# Mutations in a minibinder against the PINc nucleotide binding protein of Fervidicoccus fontis

The binder covers a largely helical surface of the Fervidicoccus fontis PINc nucleotide binding protein, where leucine and isoleucine side chains lie among charged and polar residues, bordered by a loop bearing a tyrosine. All structures and outcomes described here are computed, and none has been confirmed by experiment.

Target sequence: MGDLEVIKNIYVVLDTNFLFMHLRKFDVFEEISSLINYKPEFICLESVLNELEKLERKNRKNDNEIKKRIGLIKEKCELQKSNYFSADKDILEIALNLTEKGIVIVATNDRELRRKLRQIGIKSIYYRESENSLETDFEFWL

Starting binder sequence: PPSEEEFEEIKRQFRETLRSIQGQGKDAQVAAAQARHAQLSQEFSEDQVVELLQILRAHLIALRQ

Structure prediction before any mutation:
């Protein structure tokens, strides 16, 4: 009755390359939230987080900043189980399924994954190195 | 991954499955379609996964009419 204008949730699914960027460059959670001017629900694959933790352990630097950034992933992301050997297949399936719950955006720098996302109607966020900024393949007017 | 002929039959069966659950509530239909797709798609190529997801997307759009 009075809820016809209810704003749907925004879901951002983070690809592996965005999580690596989070470890190496900047806080992707803060930058994405600023870009879209909204605090989305972040979705990460459990298998990707496990891989990041394994790589951090192998690099032997007990770098407190890297540990803090991995901790932020655990804090900010709702973890999703992996069903495939390929993370890209998991991201494609998860993103389409989430469209029934709200607006879905996939954060990825992989051009082939972005092409496949477009084939199933999913928008993306990517990092543009020349501008040192996040960009979208869609317009935000919110 | 399945051959082209095998995959055409898989797509036909997937469409039939989506039609068979069309009368259920929206959340149940999505969950059943997701479970069926995941069960079938373990060995599929990425392009084959995209084709199945395009079929699912078309089904979900049709439900919103």
């Amino acid at each position: 009755m009075g809820d016809l204008e209810v704003i749907k949730n925004i879901y951002v699914v983070l690809d592996t390359n965005f999580l690596f960027m989070h470890l190496r460059k900047f806080d992707v959670f803060e930058e994405i939230s600023s870009l879209i001017n909204y605090k989305p629900e972040f979705i990460c694959l459990e298998s990707v987080l496990n891989e990041l933790e394994k790589l951090e352990r192998k690099n032997r630097k007990n770098d407190n900043e890297i540990k803090k950034r991995i901790g932020l992933i655990k804090e900010k992301c709702e973890l999703q189980k992996s069903n495939y050997f390929s993370a890209d297949k998991d991201i494609l399936e998860i993103a389409l399924n989430l469209t029934e719950k709200g607006i879905v955006i996939v954060a990825t720098n992989d051009r082939e994954l972005r092409r496949k996302l477009r084939q199933i109607g999913i928008k993306s966020i990517y990092y543009r190195e020349s501008e040192n900024s996040l960009e979208t393949d869609f317009e935000f007017w919110l | 991954p399945p051959s082209e002929e095998e995959f055409e039959e898989i797509k036909r069966q997937f469409r039939e499955t989506l039609r068979s659950i069309q009368g259920q509530g929206k959340d149940a239909q999505v969950a059943a379609a997701q479970a069926r797709h995941a069960q079938l798609s373990q060995e599929f190529s990425e392009d084959q996964v995209v084709e199945l997801l395009q079929i699912l997307r078309a089904h979900l759009i049709a439900l919103r009419q």

The 65-residue binder faces this surface with its second and third helices and the loop between them. Every mutation is in the binder, and each variant is compared with the parent sequence, meaning the best design up to that point.

## 1. p.Phe44Leu and p.Glu46Arg

When p.Phe44Leu and p.Glu46Arg are applied, contact with the target should weaken greatly. In the parent sequence, loop residue Phe44 hydrogen-bonds through its backbone to target Lys89. Glu46, in helix 3, hydrogen-bonds to target Ser86, packs against Lys89 and forms a salt bridge with Lys116, despite lying near Asp88. The variant yields no reliable complex. Placing arginine between two target lysines is a plausible cause, although this pair does not separate the mutations. Neither is kept.

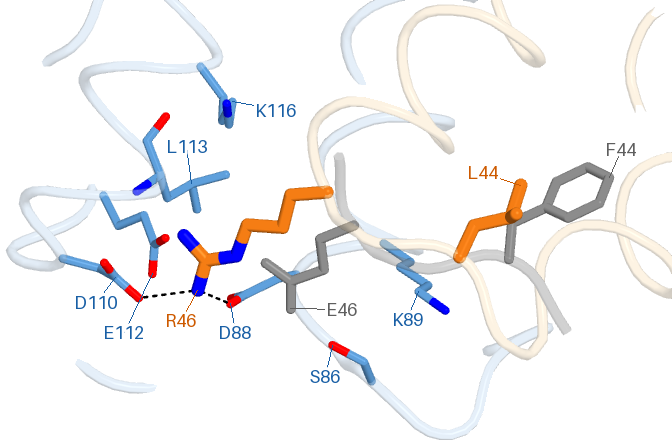
The p.Glu46Arg and p.Phe44Leu sites, with old side chains in gray, new ones in orange, and target residues including Ser86, Asp88, Lys89 and Lys116 in blue. Each close-up shows one of several predicted models, with close polar atoms joined by dashes; the description keeps to bonds found in a majority of the models.

## 2. p.Ser41Ala and p.Val49Met

Together, p.Ser41Ala and p.Val49Met render the binder stickier toward the target in the prediction. Ala41, in helix 2, rests on target Tyr84 as serine did. In helix 3, Val49 packs against target Lys89, while the longer methionine reaches Tyr84 as well. Elsewhere, binder Arg64 gains a hydrogen bond to the target Thr99 backbone, and binder Gln34 loses its bond to Asn97. Better nonpolar coverage of the tyrosine may explain the gain, which belongs to the pair. Both mutations enter the parent sequence.

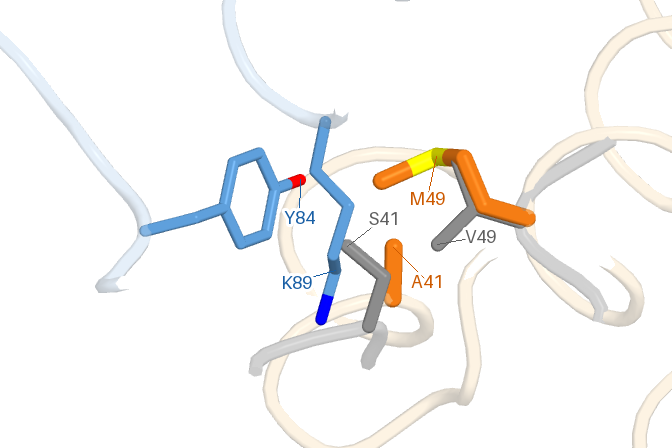
The p.Val49Met and p.Ser41Ala sites with target Tyr84 and Lys89.

## 3. p.His37Ala and p.Leu60Arg

Introduced into the binder, p.His37Ala and p.Leu60Arg give a lower predicted affinity. His37, in helix 2, packs against and hydrogen-bonds to target Glu93; alanine does neither and only grazes Tyr84. Arg60, in helix 3, keeps leucine's packing on target Glu100 and adds a hydrogen bond to Asn97. Binder Gln42 gains a bond to the target Asn83 backbone, but Val30 leaves Glu100 and Arg64 releases Thr99. Either mutation could be responsible, and both are dropped.

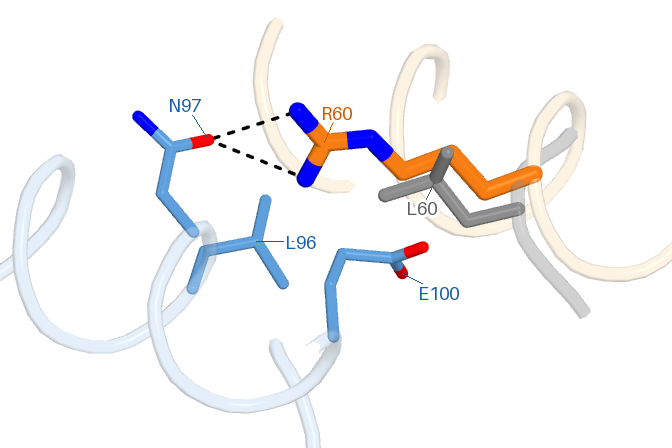
The p.Leu60Arg site with target Leu96, Asn97 and Glu100.

## 4. p.Leu53Phe

The modelled interaction of the p.Leu53Phe variant is far weaker than that of the parent sequence. Leu53 sits midway along helix 3, nestled against target Leu92, Glu93, Leu96 and Ile120. With phenylalanine, the binder cannot be placed with confidence. The rigid, larger ring probably overfills a space suited to leucine, which is retained.

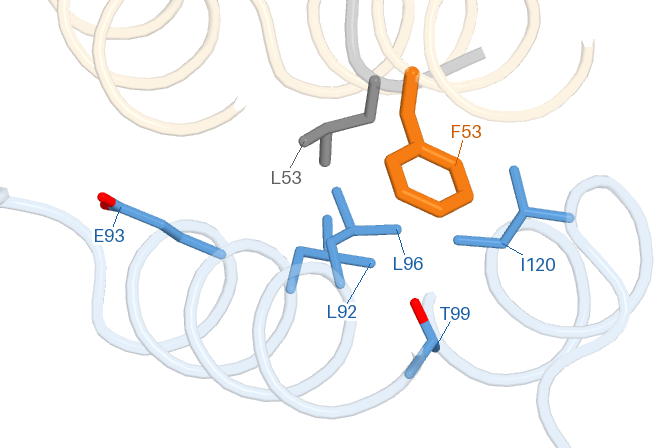
The p.Leu53Phe site with target Leu92, Glu93, Leu96 and Ile120.

## 5. p.Leu60Arg

Computed against the parent sequence, p.Leu60Arg alone is negative for binding. Leucine simply packs on target Glu100, whereas arginine adds a salt bridge to it and hydrogen bonds to Asn97 and the Leu96 backbone. Binder Gln42 again bonds to Asn83. However, helix 2 loses the Val30 packing on Glu100, the Gln34 packing on Asn97 and the His37 bond to Glu93. The new polar contacts seem to come at the neighbouring helix's expense, and Leu60 stays.

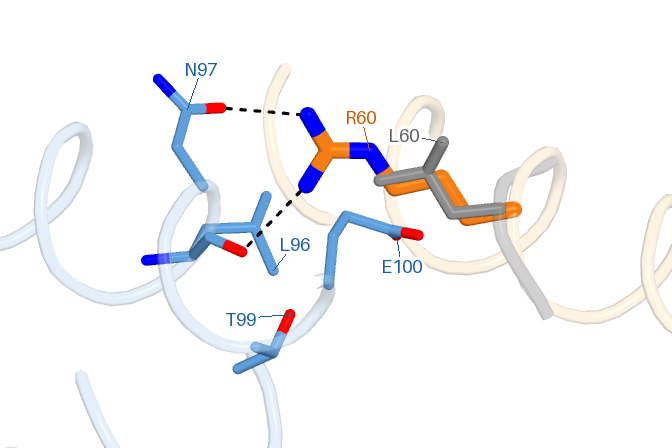
The p.Leu60Arg site with target Leu96, Asn97, Thr99 and Glu100.

## 6. p.Arg57Tyr

With p.Arg57Tyr, contact with the target is expected to weaken sharply. Arg57, in helix 3, lies against target Leu96 and Ile120 and hydrogen-bonds to the Ile120 backbone. The tyrosine variant has no dependable binding geometry. A stiff ring probably cannot reproduce arginine's combination of a flexible packing stem and a polar tip. The mutation is discarded.

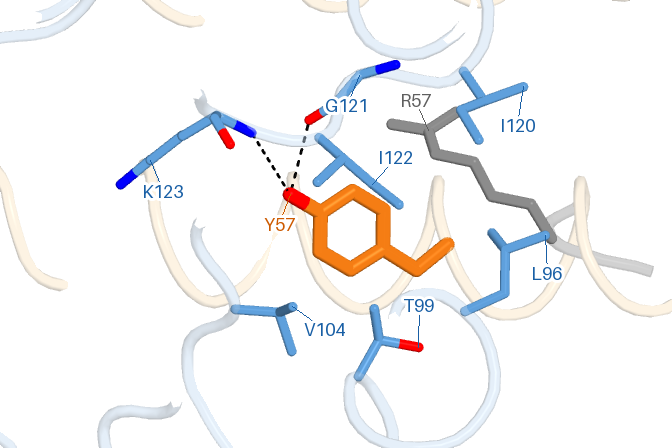
The p.Arg57Tyr site with target residues including Leu96, Ile120 and Gly121.

## 7. p.Glu46Gln and p.Arg64Met

The combination of p.Glu46Gln and p.Arg64Met leaves the modelled binder much less sticky. These residues lie at opposite ends of helix 3, where Glu46 pairs with target Lys116, and Arg64 pairs with target Glu100 and bonds to the Thr99 backbone. Both replacements are uncharged, and no convincing complex emerges. Losing the salt bridges is a likely explanation, but their individual importance is unresolved. Both original residues remain.

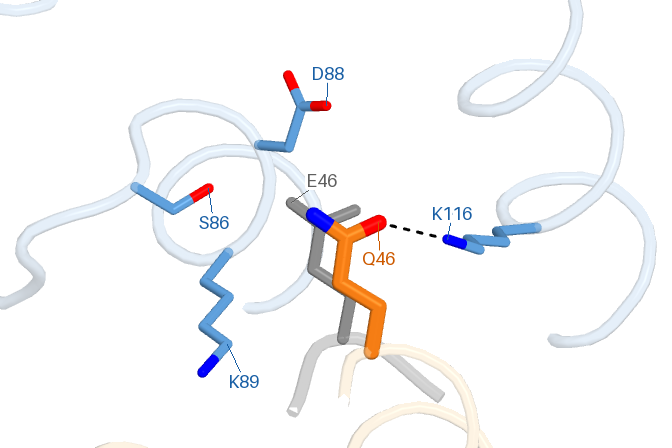
The p.Glu46Gln site with target Ser86, Asp88, Lys89 and Lys116.

## 8. p.Gln54Asn

Introducing p.Gln54Asn conserves the predicted affinity. Glutamine at this helix 3 position hydrogen-bonds to the target Gln119 backbone. The shorter asparagine preserves that bond and also packs on Ile120, while binder Arg64 loses its bond to Thr99. Either amide apparently serves, and the parent sequence is unchanged.

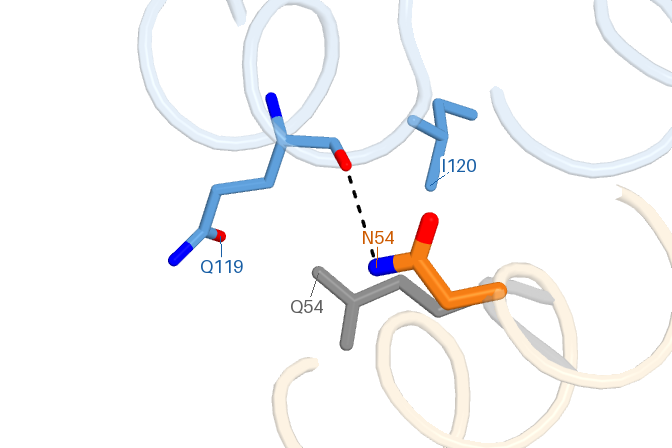
The p.Gln54Asn site with target Gln119 and Ile120.

## 9. p.Gln34Glu

The p.Gln34Glu variant's computed interaction loses strength against the parent sequence. Glutamate packs on target Asn97 as glutamine does, but the His37 bond and Leu53 packing with target Glu93 disappear, as does the Arg64 bond to Thr99. Negative charge may be unwelcome on this face of helix 2, opposite target Glu93 and Glu100. Gln34 is kept.

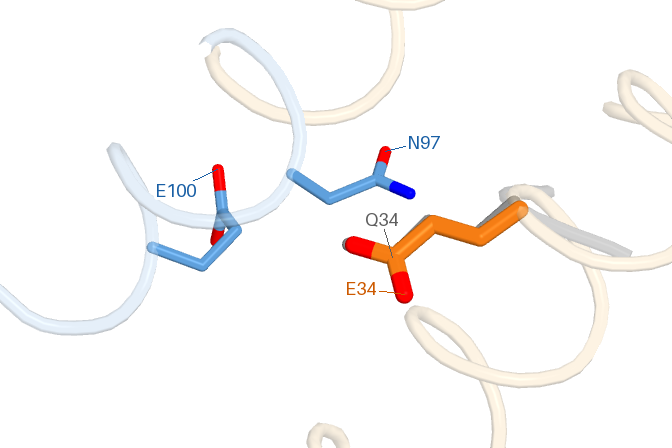
The p.Gln34Glu site with target Asn97 and Glu100.

## 10. p.Ala38Ser

For p.Ala38Ser, the computed outcome is strongly positive for binding. Alanine at this helix 2 position only brushes target Tyr84 and Glu93. Serine does the same and lightly touches Asn83, without a new hydrogen bond to the target. A small hydroxyl could suit this polar margin, but the contacts do not explain so large a gain. Ser38 joins the parent sequence.

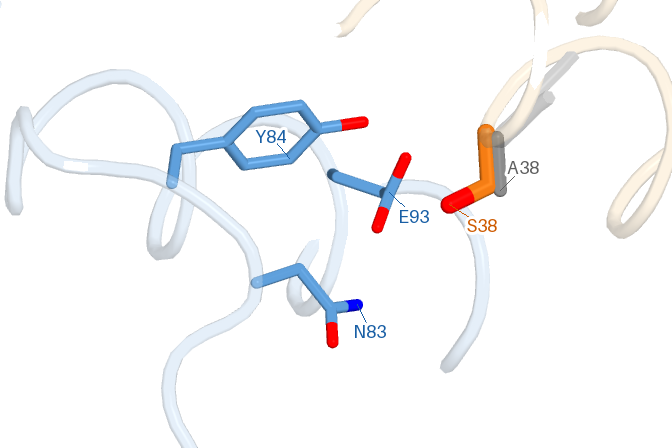
The p.Ala38Ser site with target Asn83, Tyr84 and Glu93.

## 11. p.Phe44Leu

When p.Phe44Leu is applied alone, contact with the target should strengthen. The loop's backbone hydrogen bond to target Lys89 persists, and binder Leu53 stops packing on Glu93. Neither observation accounts for the gain, though a smaller side chain might let the loop settle more easily. The result points to p.Glu46Arg as the liability in variant 1, with the caveat that the parent sequence has since changed. Leu44 is carried forward.

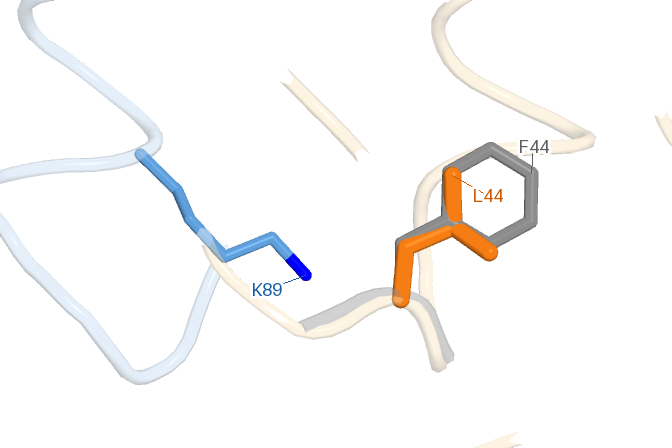
The p.Phe44Leu site with target Lys89.

## 12. p.Val30Ala

In the prediction, p.Val30Ala makes the binder no more or less sticky. Val30, in helix 2, packs on target Glu100, which alanine scarcely reaches. This peripheral contact therefore seems to contribute little, and its loss alone is unlikely to explain the Arg60 results. Valine stays.

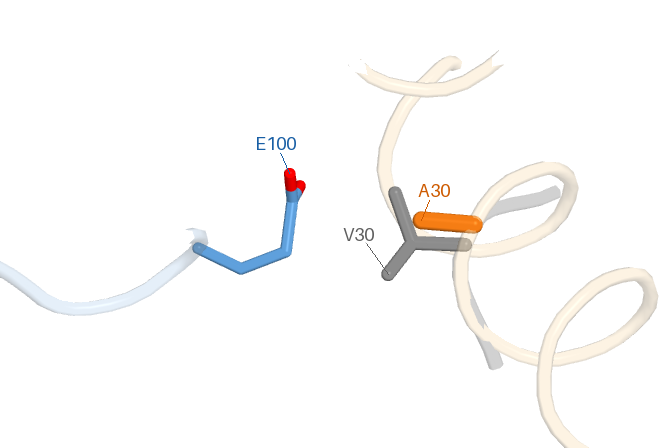
The p.Val30Ala site with target Glu100.

## 13. p.Leu60Met

Introduced into the binder, p.Leu60Met gives essentially the same predicted affinity. Methionine keeps leucine's packing on target Glu100 and extends to Leu96. Unlike arginine, it leaves the helix 2 contacts intact, suggesting that an uncharged, nonpolar side chain is easier to accommodate here. With no clear gain, it is not adopted.

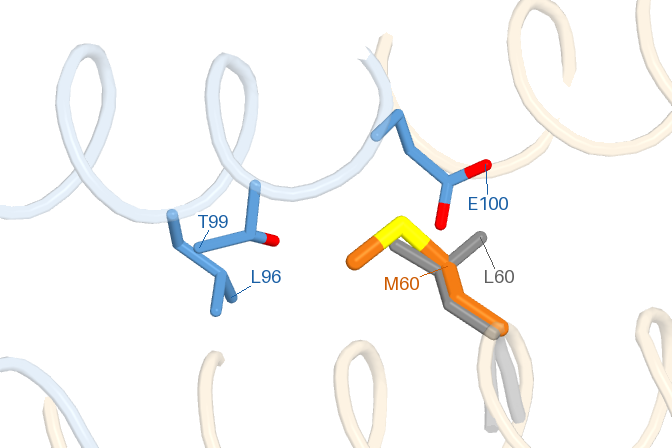
The p.Leu60Met site with target Leu96, Thr99 and Glu100.

## 14. p.Gln34Asp and p.Gln42Tyr

The variant carrying p.Gln34Asp and p.Gln42Tyr is predicted to bind more weakly than the parent sequence. The short aspartate largely gives up glutamine's packing on target Asn97, and binder Val30 leaves Glu100. Near the end of helix 2, Tyr42 preserves glutamine's packing on target Tyr84 and its backbone bond to Lys89. Together with variant 9, this casts suspicion on an acid at position 34, without clearing the tyrosine. Neither is kept.

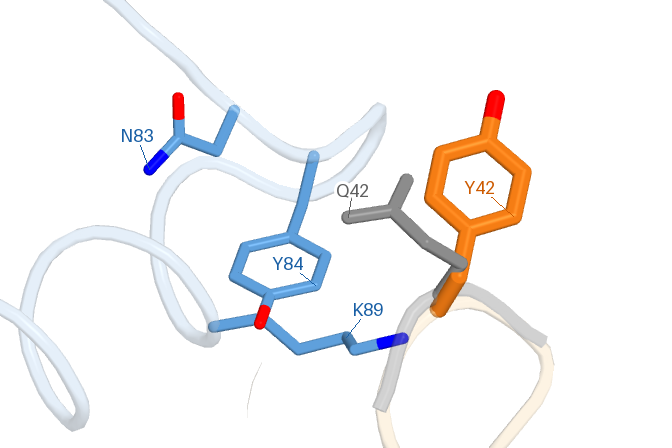
The p.Gln42Tyr site with target Asn83, Tyr84 and Lys89.

## 15. p.Gln34His and p.His37Phe

Computed against the parent sequence, p.Gln34His with p.His37Phe is unfavorable for binding. His34 adds a hydrogen bond to the existing packing on target Asn97. Phe37 still lies against target Glu93 but cannot replace histidine's hydrogen bond to it. Leaving that carboxylate beside a nonpolar ring may outweigh the new bond, although neither mutation is tested alone. The parent sequence stands.

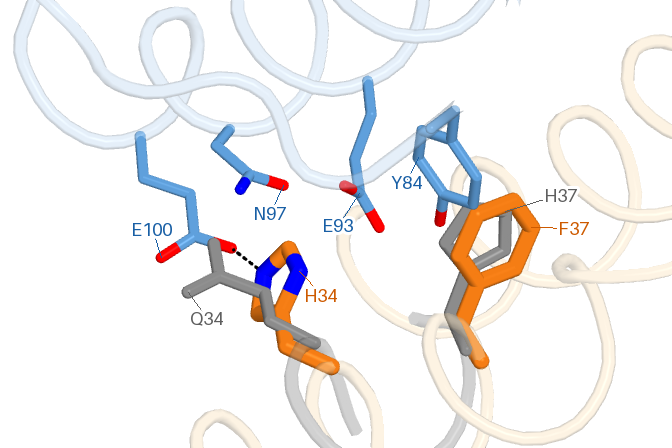
The p.Gln34His and p.His37Phe sites with target Tyr84, Glu93, Asn97 and Glu100.

## 16. p.Ser38Ala and p.Leu60Phe

When p.Ser38Ala and p.Leu60Phe are applied, contact with the target should persist at about the same strength. Restoring Ala38 removes the faint contact with target Asn83, Phe60 packs on Glu100 as leucine does, and binder Leu53 regains Glu93. This reversal might have been expected to undo the large gain of variant 10. Phenylalanine may compensate, or serine's advantage may depend on the surrounding sequence. Ser38 and Leu60 remain.

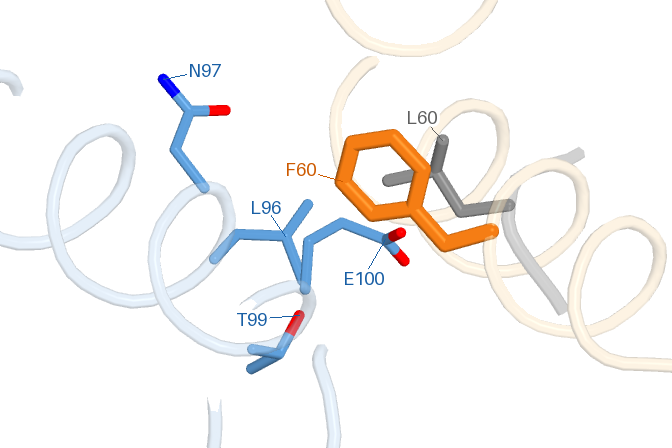
The p.Leu60Phe site with target Leu96, Asn97, Thr99 and Glu100.

## 17. p.Ala41Gly and p.Glu46Asp

Together, p.Ala41Gly and p.Glu46Asp render the modelled binder less sticky. Glycine nearly loses alanine's contact with target Tyr84 and lacks its backbone bond to Lys89. Asp46 keeps the salt bridge to target Lys116 and packs against it, but loses the Ser86 bond and Lys89 packing while remaining near Asp88. Binder Gln42 also releases Lys89, and Met49 leaves Glu93. Shorter reach at position 46 and glycine's tendency to loosen helices could both contribute. Both mutations are dropped.

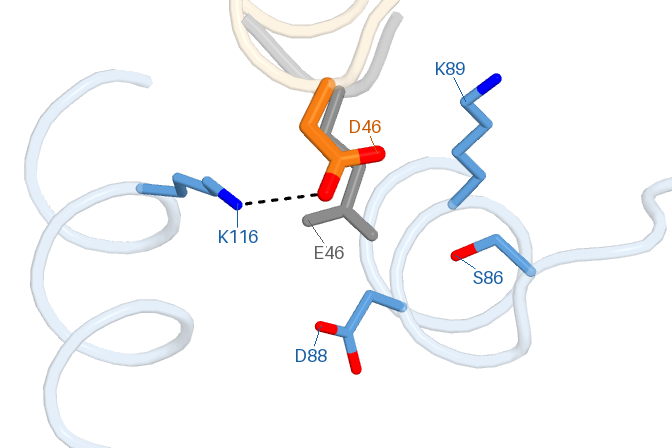
The p.Glu46Asp site with target Ser86, Asp88, Lys89 and Lys116.

## 18. p.Gln42His

The predicted interaction of the p.Gln42His variant keeps the strength of the parent sequence. Like glutamine, histidine packs on target Tyr84 and bonds through its backbone to Lys89. That bond needs no particular side chain, which may explain the tolerance. Gln42 is retained.

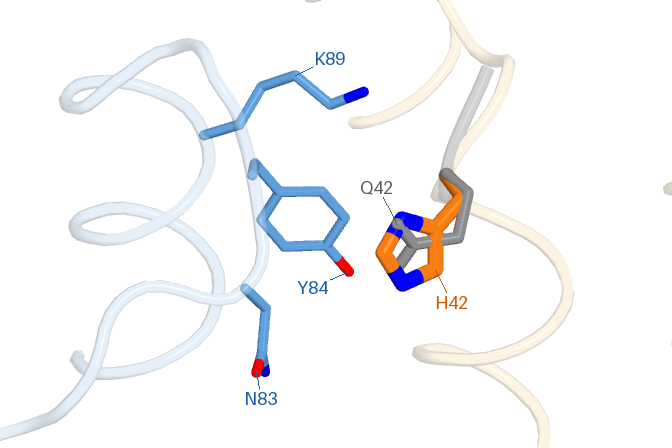
The p.Gln42His site with target Asn83, Tyr84 and Lys89.

## The resulting design and the target's preferences

The best design is variant 11, carrying p.Ala38Ser, p.Ser41Ala, p.Phe44Leu and p.Val49Met. It is predicted to bind far better than the starting binder, with a confidently modelled interface.

Final binder sequence: PPSEEEFEEIKRQFRETLRSIQGQGKDAQVAAAQARHSQLAQELSEDQMVELLQILRAHLIALRQ

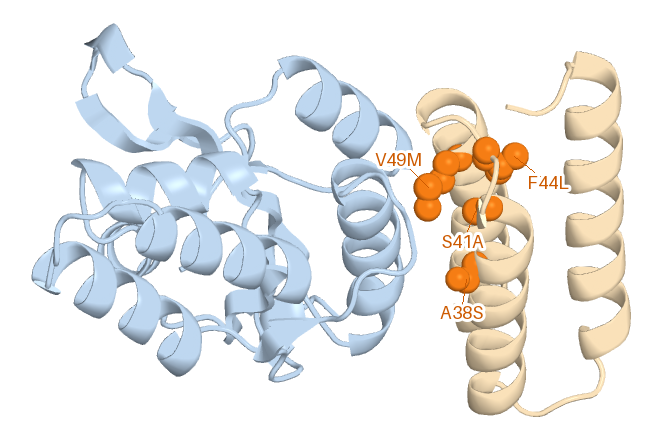
The whole final complex, with the target in pale blue, the binder in pale orange and side chains that differ from the start as orange spheres.

The predictions favor a helix 3 that fits Leu53 against target Leu92, Leu96 and Ile120, flanked by Leu56 and the long, hydrogen-bonding Arg57. They favor keeping complementary charges at its ends, with Glu46 facing target Lys116 and Arg64 facing Glu100, although these positions are changed only in paired mutations.

Around target Tyr84 and Lys89, the favored arrangement combines Ala41 and Met49 with leucine at 44 and backbone hydrogen bonds from binder positions 41, 42 and 44. Along helix 2, the predictions support glutamine at 34, histidine at 37 to partner target Glu93, and serine at 38, whose benefit remains unexplained. There is latitude for valine or alanine at 30, glutamine or histidine at 42, either amide at 54, and leucine or methionine at 60.

The predictions disfavor phenylalanine at 53, tyrosine at 57, arginine at 60 and an acid at 34. Less directly, they argue against reversing, neutralizing or shortening Glu46, against glycine at 41, and against removing the hydrogen bond made by His37.